Side-chain chemistry at a modelled antibody interface with NrdR

The site on the bacterial transcriptional repressor NrdR posed a problem of mixed chemistry. Arginines and lysines lay among glutamates, beside loops bearing proline, tyrosine and cysteines, so a binder had to accommodate both signs of charge along with nonpolar surface.

Target sequence: MHCPYCSFEESKVIDSRLVTEGSEIRRRRECLKCGERWTTFEVGELVMPKIIKQDKSRVPFDETKSEKV

Starting antibody Fv: VH: QVQLQESGPGLVKPSETLSLTCTVSGGSVSSSSSRDGWIRQPPGKGLEWIGSIYSSGITHYNPSLKSRVTISVDTSKNQFSLKMNSMTAADTAVYYCARRDVSYDEYGGGLPRRYKVYWGQGTLVTVSS VL: QSALTQPPSVSGAPGQRVAISCTGSSANNISWDNVHWYQQLPRTAPKLLIYGGDKRPSGVPDRFSGSQSGTSASLVITGLQPEDEADYFCQSSDESLFAPVFGTGTKVTVL

This is the structural model for those sequences.
């Protein structure tokens, strides 16, 4: 996973938790070059409805609430 | 023993462009473990991040300044620079260059082996007259 | 434009303990597990004092300690000395902008 701060390709996972009733994995990552930290979510792939929404991902999801963990 | 030194004019007229240079000694401006950048401090006030440049060449800027700021690197002179257009009295501040140097062990992603932050001594830039 | 909130000033007599808080709004865009602290003596550049919440660089006295929790961080100075009179800033990262963010600064006065 590329670091969103410095674009380095390697990070380590420092914490993982099941969220959203077990359908998602929330991971806390640390860049192995610049040391910055961020959160990613891992979801199972669903075919179909996401294509219809035309979500360009230029609008942040609710990940801005990740500090509650 | 990395050292950073700012250089540039101490006085800038309103609407003109500020140009500052940070000279790196005891290390390379191209160091892969380093993030270089500029921070400013208005007299008697707090620190404001201006922007950063990574060894990859990627730059990030403070959104409130982004439209008038450029950070660049000159590897032949071992320097990185700040240009800020359209200066106003509100831009009067001490300008610092800084380097964050973080490295990890080559065999794993354990705790950082080195975490260092270097600052220049700062240079006052006054926007007046 | 989210600065981290610090008290403007704290004071203590020599030998006393002072604590400096670093807090943000409830929006969870700050790396509260990766907070750093800087000391800025009068008319000098900032100096790294604590990194990663609680780690001291070489040469920083152990009377300086840091902690971080959930949505806040704290710097504690025990055995306060006259040379500790300075401004102190916390710093973390804004995860919505992927950019550093500084605290508002705290002036420590030694009485």
């Amino acid at each position: 996973m590329h670091c969103p701060y410095c674009s380095f390709e390697e990070s380590k996972v420092i914490d993982s938790r099941l969220v959203t009733e077990g359908s998602e994995i929330r991971r806390r990552r640390e860049c192995l070059k610049c040391g910055e930290r961020w959160t990613t979510f891992e979801v199972g792939e669903l075919v179909m409805p996401k294509i219809i929404k035309q979500d360009k991902s230029r609008v942040p999801f609710d990940e801005t609430k990740s500090e509650k963990v | 023993q990395v050292q950073l030194q700012e250089s540039g004019p101490g006085l800038v007229k309103p609407s003109e462009t500020l140009s500052l240079t940070c000279t790196v000694s005891g290390g390379s401006v191209s160091s892969s473990s380093s993030r270089d950048g500029w921070i400013r401090q208005p007299p008697g006030k707090g620190l404001e991040w201006i922007g950063s440049i990574y060894s990859s060449g990627i730059t990030h800027y403070n959104p409130s300044l982004k439209s008038r700021v450029t950070i660049s690197v000159d590897t032949s002179k071992n320097q990185f620079s700040l240009k800020m257009n359209s200066m106003t009295a509100a831009d009067t501040a001490v300008y610092y260059c800084a380097r964050r140097d973080v490295s990890y062990d080559e065999y794993g992603g354990g705790l950082p082996r080195r975490y260092k932050v270097y600052w220049g001594q700062g240079t006052l830039v006054t926007v007046s007259s | 434009q989210s600065a981290l909130t610090q008290p403007p000033s704290v004071s203590g007599a020599p030998g006393q303990r002072v604590a400096i808080s670093c807090t943000g709004s409830s929006a969870n865009n700050i790396s509260w597990d990766n907070v750093h602290w800087y000391q800025q003596l009068p008319r000098t550049a900032p100096k790294l004092l604590i990194y990663g919440g609680d780690k001291r660089p070489s040469g920083v006295p152990d009377r300086f300690s840091g902690s971080q929790s959930g949505t806040s961080a704290s710097l504690v100075i025990t055995g306060l000395q006259p040379e500790d009179e300075a401004d102190y800033f916390c710093q973390s990262s804004d995860e919505s902008l992927f950019a550093p963010v500084f605290g508002t600064g705290t002036k420590v006065t030694v009485l």

All structures and binding effects described here were model predictions, and experiments might show otherwise. The prefixes H: and L: mark the antibody's heavy and light chains, each numbered sequentially, and unprefixed residues belong to the target. Each candidate was built on and compared with the reference, the best design up to that point.

With L:Asn28→Tyr/L:Phe98→Asp, the modelled interaction became far weaker. L:Phe98 in CDR-L3 had rested against Pro4 and Tyr5, whereas L:Asn28 in CDR-L1 had no stable contact. The candidate could not be placed reliably on the target, but a carboxylate was plausibly a poor partner for those two rings.

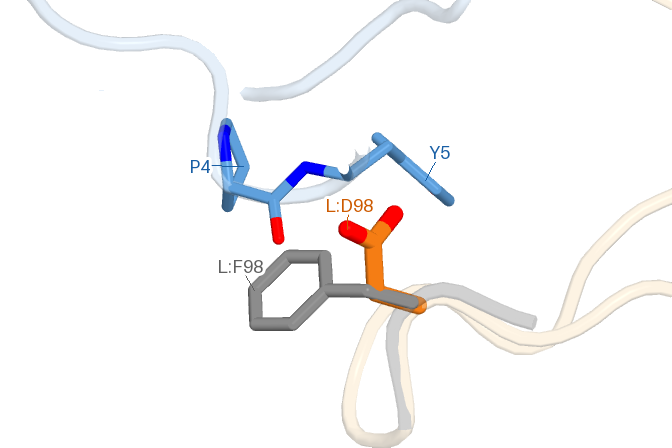
L:Phe98→Asp is overlaid on the reference pose near Pro4 and Tyr5, with the old side chain gray, the new one orange and target residues blue. Only one of the repeated predictions is pictured each time, with dashes for its possible hydrogen bonds; the text counts only contacts that most of the models share.

The candidate H:Leu111→Met/L:Ser93→Glu was far inferior by the score. H:Leu111 in CDR-H3 had only grazed Lys12, while L:Ser93 in CDR-L3 had touched Tyr5 and hydrogen-bonded to Glu36. No dependable pose emerged, perhaps because the longer glutamate brought a like charge up to Glu36.

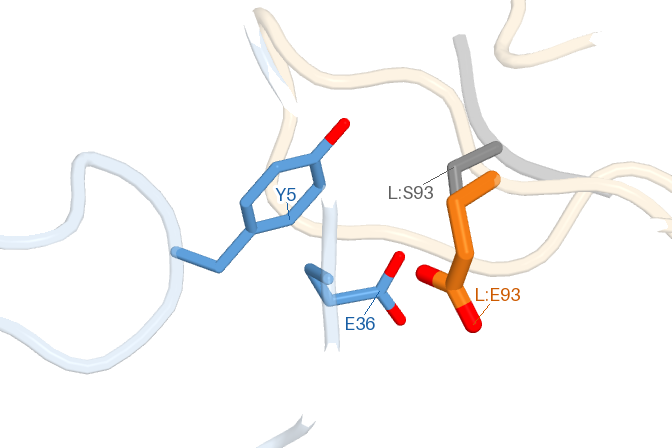
L:Ser93→Glu is overlaid on the reference pose beside Tyr5 and Glu36.

After H:Ile58→Leu/L:Glu95→Met, the modelled interface deteriorated sharply, and its geometry became uncertain. H:Ile58 in CDR-H2 had made marginal contact with Cys6 and Ser7. L:Glu95 in CDR-L3 had formed a salt bridge with Arg28, which neutral methionine could not replace, making this the likelier cause.

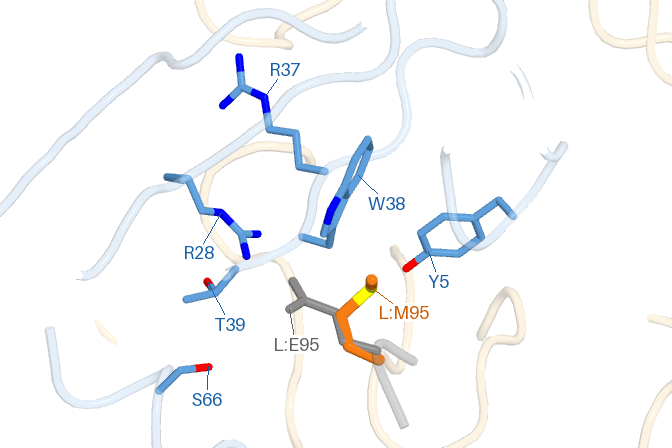
L:Glu95→Met is superimposed on the reference pose near Arg28, Arg37 and Trp38.

L:Asp33→Tyr/L:Phe98→Met made the modelled interaction much weaker. L:Asp33 in CDR-L1 had formed salt bridges with Arg28 and Arg37, also engaging the latter through packing and a backbone hydrogen bond. No reliable pose was available, but since methionine kept L:98 nonpolar, the lost charge seemed more likely responsible.

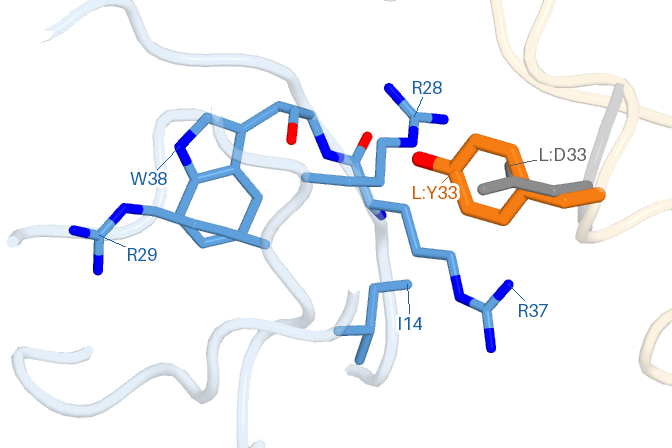
L:Asp33→Tyr is overlaid on the reference pose near Ile14, Arg28 and Arg37.

L:Asn34→Tyr/L:Glu95→Tyr proved inferior by the score. L:Asn34 in CDR-L1 had hydrogen-bonded to the Gly35 backbone and lain against Arg37. The tyrosines could not be located with confidence, although they may have crowded this region while depriving Arg28 of an acidic partner.

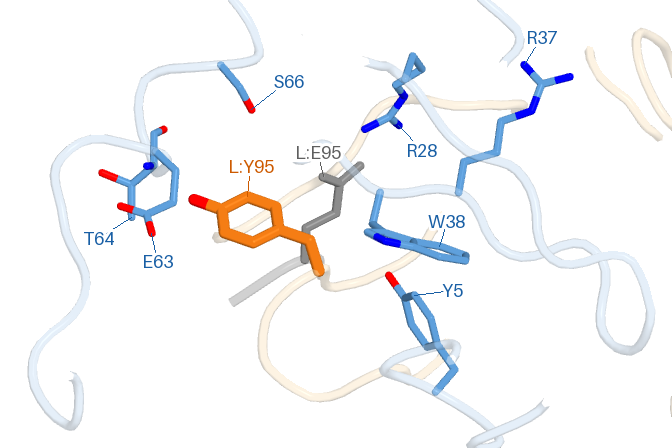
L:Glu95→Tyr is superimposed on the reference pose near Tyr5, Arg28 and Trp38.

For H:Gly109→Leu/L:Asp33→Glu, the modelled interaction grew weaker. H:109 in CDR-H3 brushed Lys12 before and after. L:Glu33 kept both salt bridges but lost the backbone hydrogen bond and packing with Arg37, suggesting that side-chain length mattered as well as charge. Elsewhere, H:Tyr54 gained contacts with Cys34 and Glu36, H:Ser32 and H:Ser55 lost hydrogen bonds to Lys33, and H:Arg100 stopped packing against Glu36.

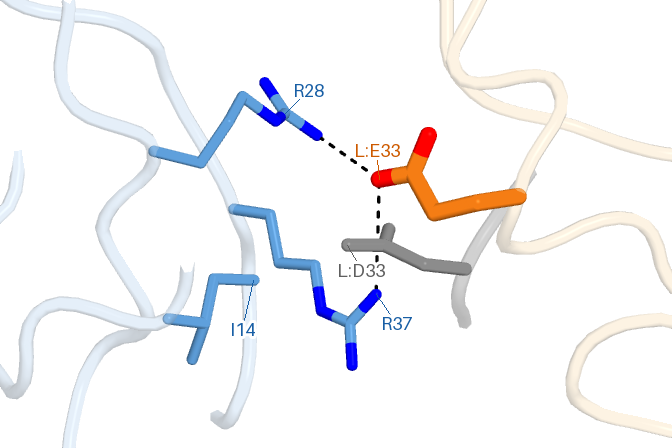
L:Asp33→Glu is shown with Ile14, Arg28 and Arg37.

With L:Asn34→Asp/L:Pro100→Gln, the modelled interface improved, and this candidate replaced the starting design as the reference. L:Asp34 stayed against Arg37 but gave up the Gly35 hydrogen bond and sat near the like charge of Glu36. L:Gln100 in CDR-L3 lightly touched Tyr5 and Glu36, where proline had made no lasting contact. The heavy-chain contacts shifted just as in the preceding, inferior candidate, so that shift alone could not explain the gain. Attraction between L:Asp34 and Arg37 may have helped, but neither mutation was tested alone.

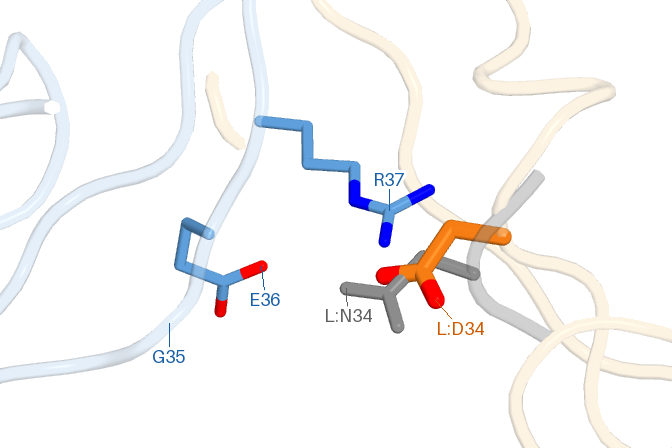
L:Asn34→Asp is shown with Gly35, Glu36 and Arg37.

H:Tyr54→Gly/L:Asp34→Val was far inferior to the new reference by the score. H:Tyr54 in CDR-H2 had nestled among Tyr5, Cys6, Cys34 and Glu36, hydrogen-bonding to the last. Glycine removed that side chain and valine removed a charge beside Arg37, and either could account for the absence of a well-defined pose.

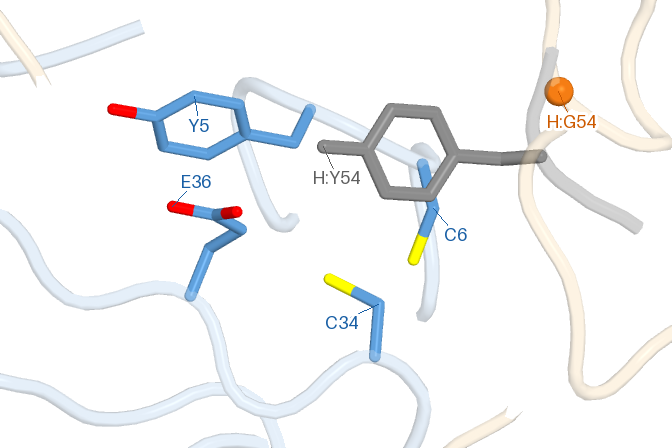
H:Tyr54→Gly appears with Tyr5, Cys6, Cys34 and Glu36.

On introducing H:His60→Ser/L:Asp33→Trp, the modelled interface deteriorated greatly, leaving the placement unresolved. H:His60 in CDR-H2 had leaned on Tyr5 and hydrogen-bonded to its backbone. Serine was possibly too short to do likewise, and tryptophan offered no negative charge to Arg28 and Arg37.

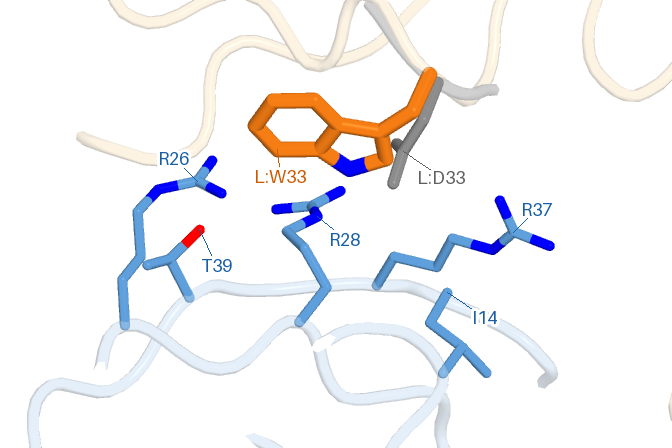
L:Asp33→Trp is overlaid on the reference pose near Arg26, Arg28 and Arg37.

H:Ser56→Tyr/L:Asp33→Tyr gave a much weaker modelled interaction and no trustworthy pose. H:Ser56 in CDR-H2 had hydrogen-bonded to the Cys6 backbone, where a bulky ring might not have fitted. Every aromatic replacement of L:Asp33 had now accompanied a large decline, consistent with a need for its salt bridges.

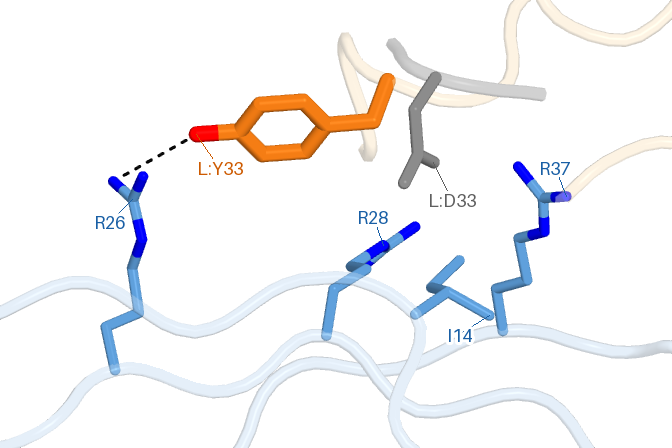
L:Asp33→Tyr appears with Ile14, Arg26, Arg28 and Arg37.

The pair L:Asp34→Trp/L:Ala99→Leu was greatly inferior by the score. L:Asp34 had adjoined Arg37, and L:Ala99 in CDR-L3 had just reached Tyr5. Both mutations added bulk, so crowding was a reasonable inference, though the structure was too uncertain to confirm it.

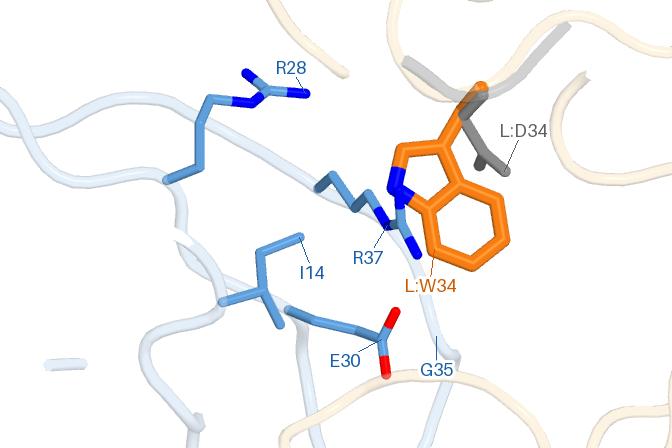
L:Asp34→Trp is superimposed on the reference pose near Glu30, Gly35 and Arg37.

Under H:Tyr54→Arg/L:Phe98→Pro, the modelled interface deteriorated severely. Both original rings had packed against Tyr5, and without them no reliable arrangement was found. Flexible, charged arginine was probably a poor substitute for tyrosine, and proline may have distorted CDR-L3.

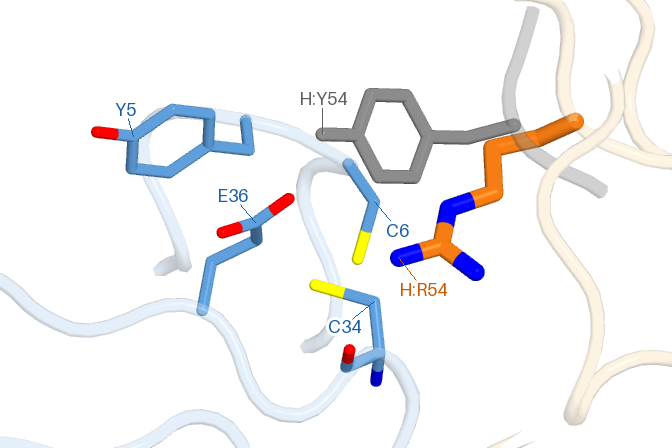
H:Tyr54→Arg is overlaid on the reference pose near Tyr5, Cys6, Cys34 and Glu36.

H:Gly110→Asp/L:Phe98→Leu made the modelled interaction stronger, and both mutations were carried forward. L:Leu98 preserved the packing against Pro4 and Tyr5, so that contact did not require an aromatic ring. H:Asp110 in CDR-H3, like the glycine before it, only skimmed Lys12. Longer-range attraction to that lysine was possible, but no salt bridge appeared, and the contacts did not reveal which mutation helped.

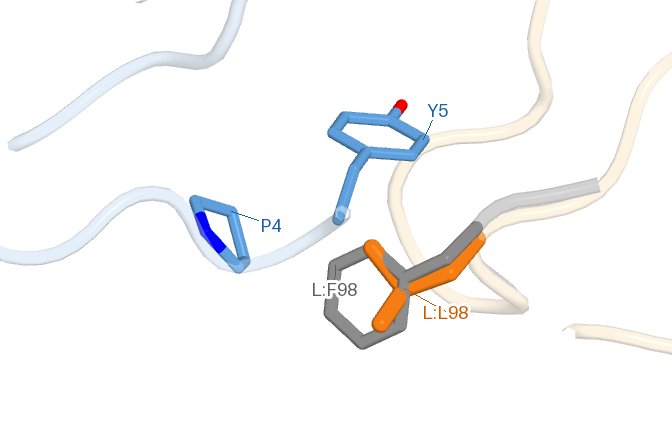
L:Phe98→Leu is shown with Pro4 and Tyr5.

The candidate H:Arg100→Asn/L:Gln100→Glu was far inferior by the score. H:Arg100 in CDR-H3 had supplied a salt bridge to Glu36 and a hydrogen bond to the Cys34 backbone. The antibody adopted a different pose in which neither new residue held a steady contact. Removing a positive charge and adding a negative one near Glu36 may have made the old arrangement unfavorable.

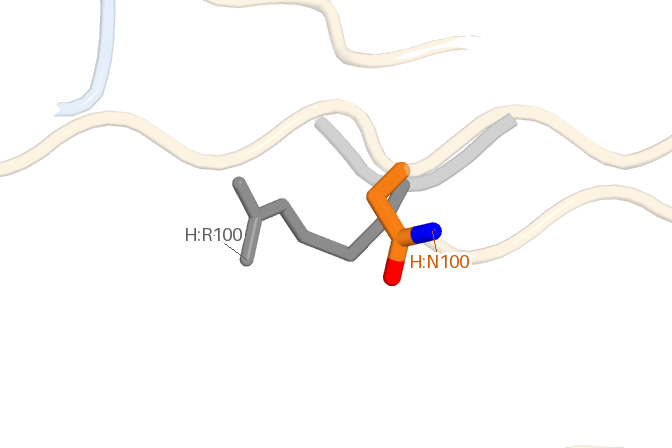
H:Arg100→Asn is shown with the reference antibody laid onto the new pose, where no target residue is close enough to be drawn.

H:Ser33→Gly/L:Gly53→Thr was superior by the score and became the reference. H:33 in CDR-H1 remained in faint contact with Lys33 and Cys34, and L:53 in CDR-L2 had no persistent contact in either form. H:Arg113 lost its packing against Glu30. These contacts did not explain the improvement.

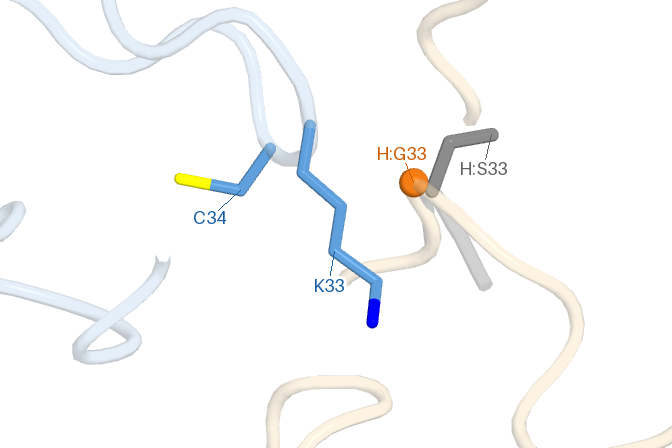
H:Ser33→Gly appears with Lys33 and Cys34.

With H:Gly33→Glu/L:Glu95→Phe, the modelled interaction became much weaker. H:Glu33 merely grazed Lys33, while L:Phe95 exchanged the Arg28 salt bridge for packing against Trp38 and Thr39. H:Val102 also lost its packing with Cys34, and H:Leu111 its backbone hydrogen bond to Lys12. Together with the methionine and tyrosine results, this suggested that nonpolar surface could not replace the charge at L:95.

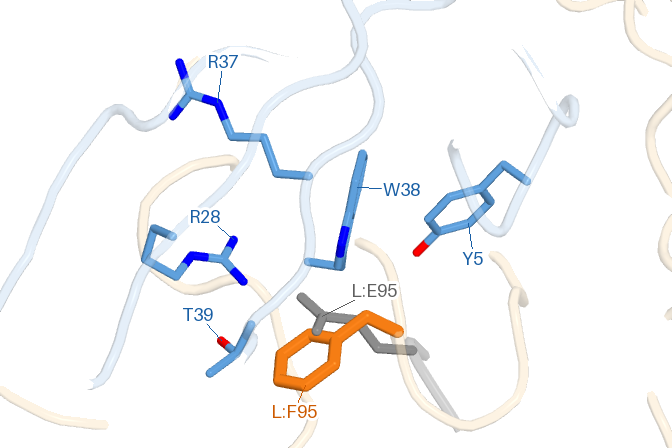
L:Glu95→Phe is shown with Arg28, Trp38 and Thr39.

Following H:Tyr54→Phe/H:Pro112→Leu, the modelled interface deteriorated markedly and could not be defined with confidence. Phenylalanine retained the ring but lacked the hydroxyl presumably responsible for the Glu36 hydrogen bond. H:Pro112 had scarcely contacted Lys12, yet may have held CDR-H3 in shape, so the hydroxyl could not be singled out.

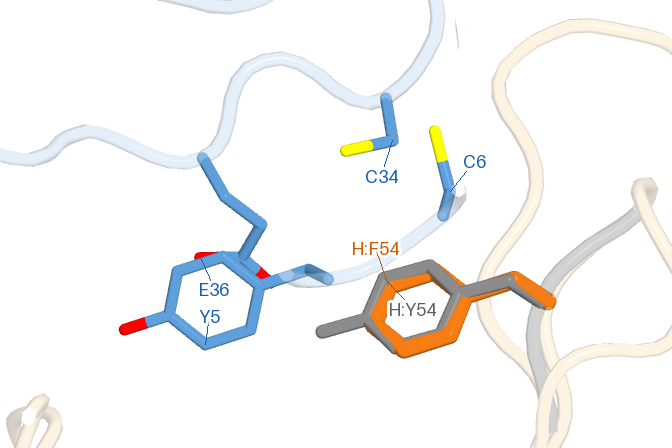
H:Tyr54→Phe is overlaid on the reference pose near Tyr5, Cys6, Cys34 and Glu36.

The best design overall carried H:Ser33→Gly/H:Gly110→Asp/L:Asn34→Asp/L:Gly53→Thr/L:Phe98→Leu/L:Pro100→Gln. It was far superior to the starting design by the score, and its interface was predicted with confidence.

Final sequence: VH: QVQLQESGPGLVKPSETLSLTCTVSGGSVSSSGSRDGWIRQPPGKGLEWIGSIYSSGITHYNPSLKSRVTISVDTSKNQFSLKMNSMTAADTAVYYCARRDVSYDEYGGDLPRRYKVYWGQGTLVTVSS VL: QSALTQPPSVSGAPGQRVAISCTGSSANNISWDDVHWYQQLPRTAPKLLIYGTDKRPSGVPDRFSGSQSGTSASLVITGLQPEDEADYFCQSSDESLLAQVFGTGTKVTVL

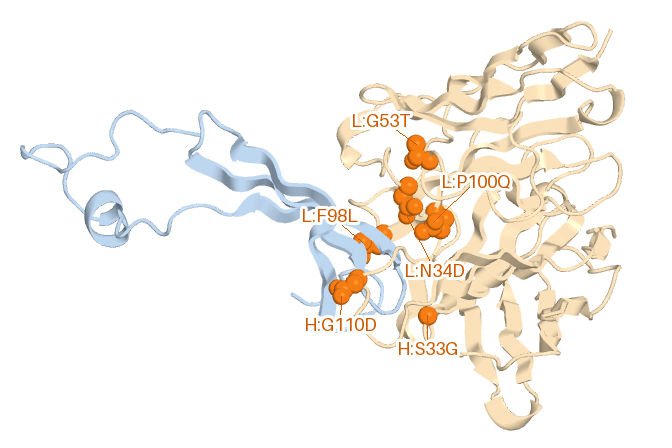
The final complex is shown with the target pale blue, the antibody pale orange and side chains that differ from the start as orange spheres.

Because mutations always came in pairs, preferences at single positions remained inferences. The predictions favored acidic residues facing the target's arginines: a short aspartate at L:33 for Arg28 and Arg37, and glutamate at L:95 for Arg28, with aspartate accommodated at L:34. Conversely, the best design met the target's glutamates with arginines, H:Arg35 and H:Arg100 at Glu36 and H:Arg113 at Glu30, which also hydrogen-bonded to H:Tyr104. Against the target's loops, the predictions favored tyrosine at H:54 for combined packing and hydrogen bonding, and leucine or phenylalanine at L:98 over Pro4 and Tyr5, with H:Ser56 and H:His60 bonding to the backbone. They disfavored candidates that neutralized L:33 or L:95, placed aromatic bulk at L:33 or L:34, introduced glutamate near Glu36 at L:93 or L:100, put aspartate or proline at L:98, or replaced H:Tyr54 or H:Arg100.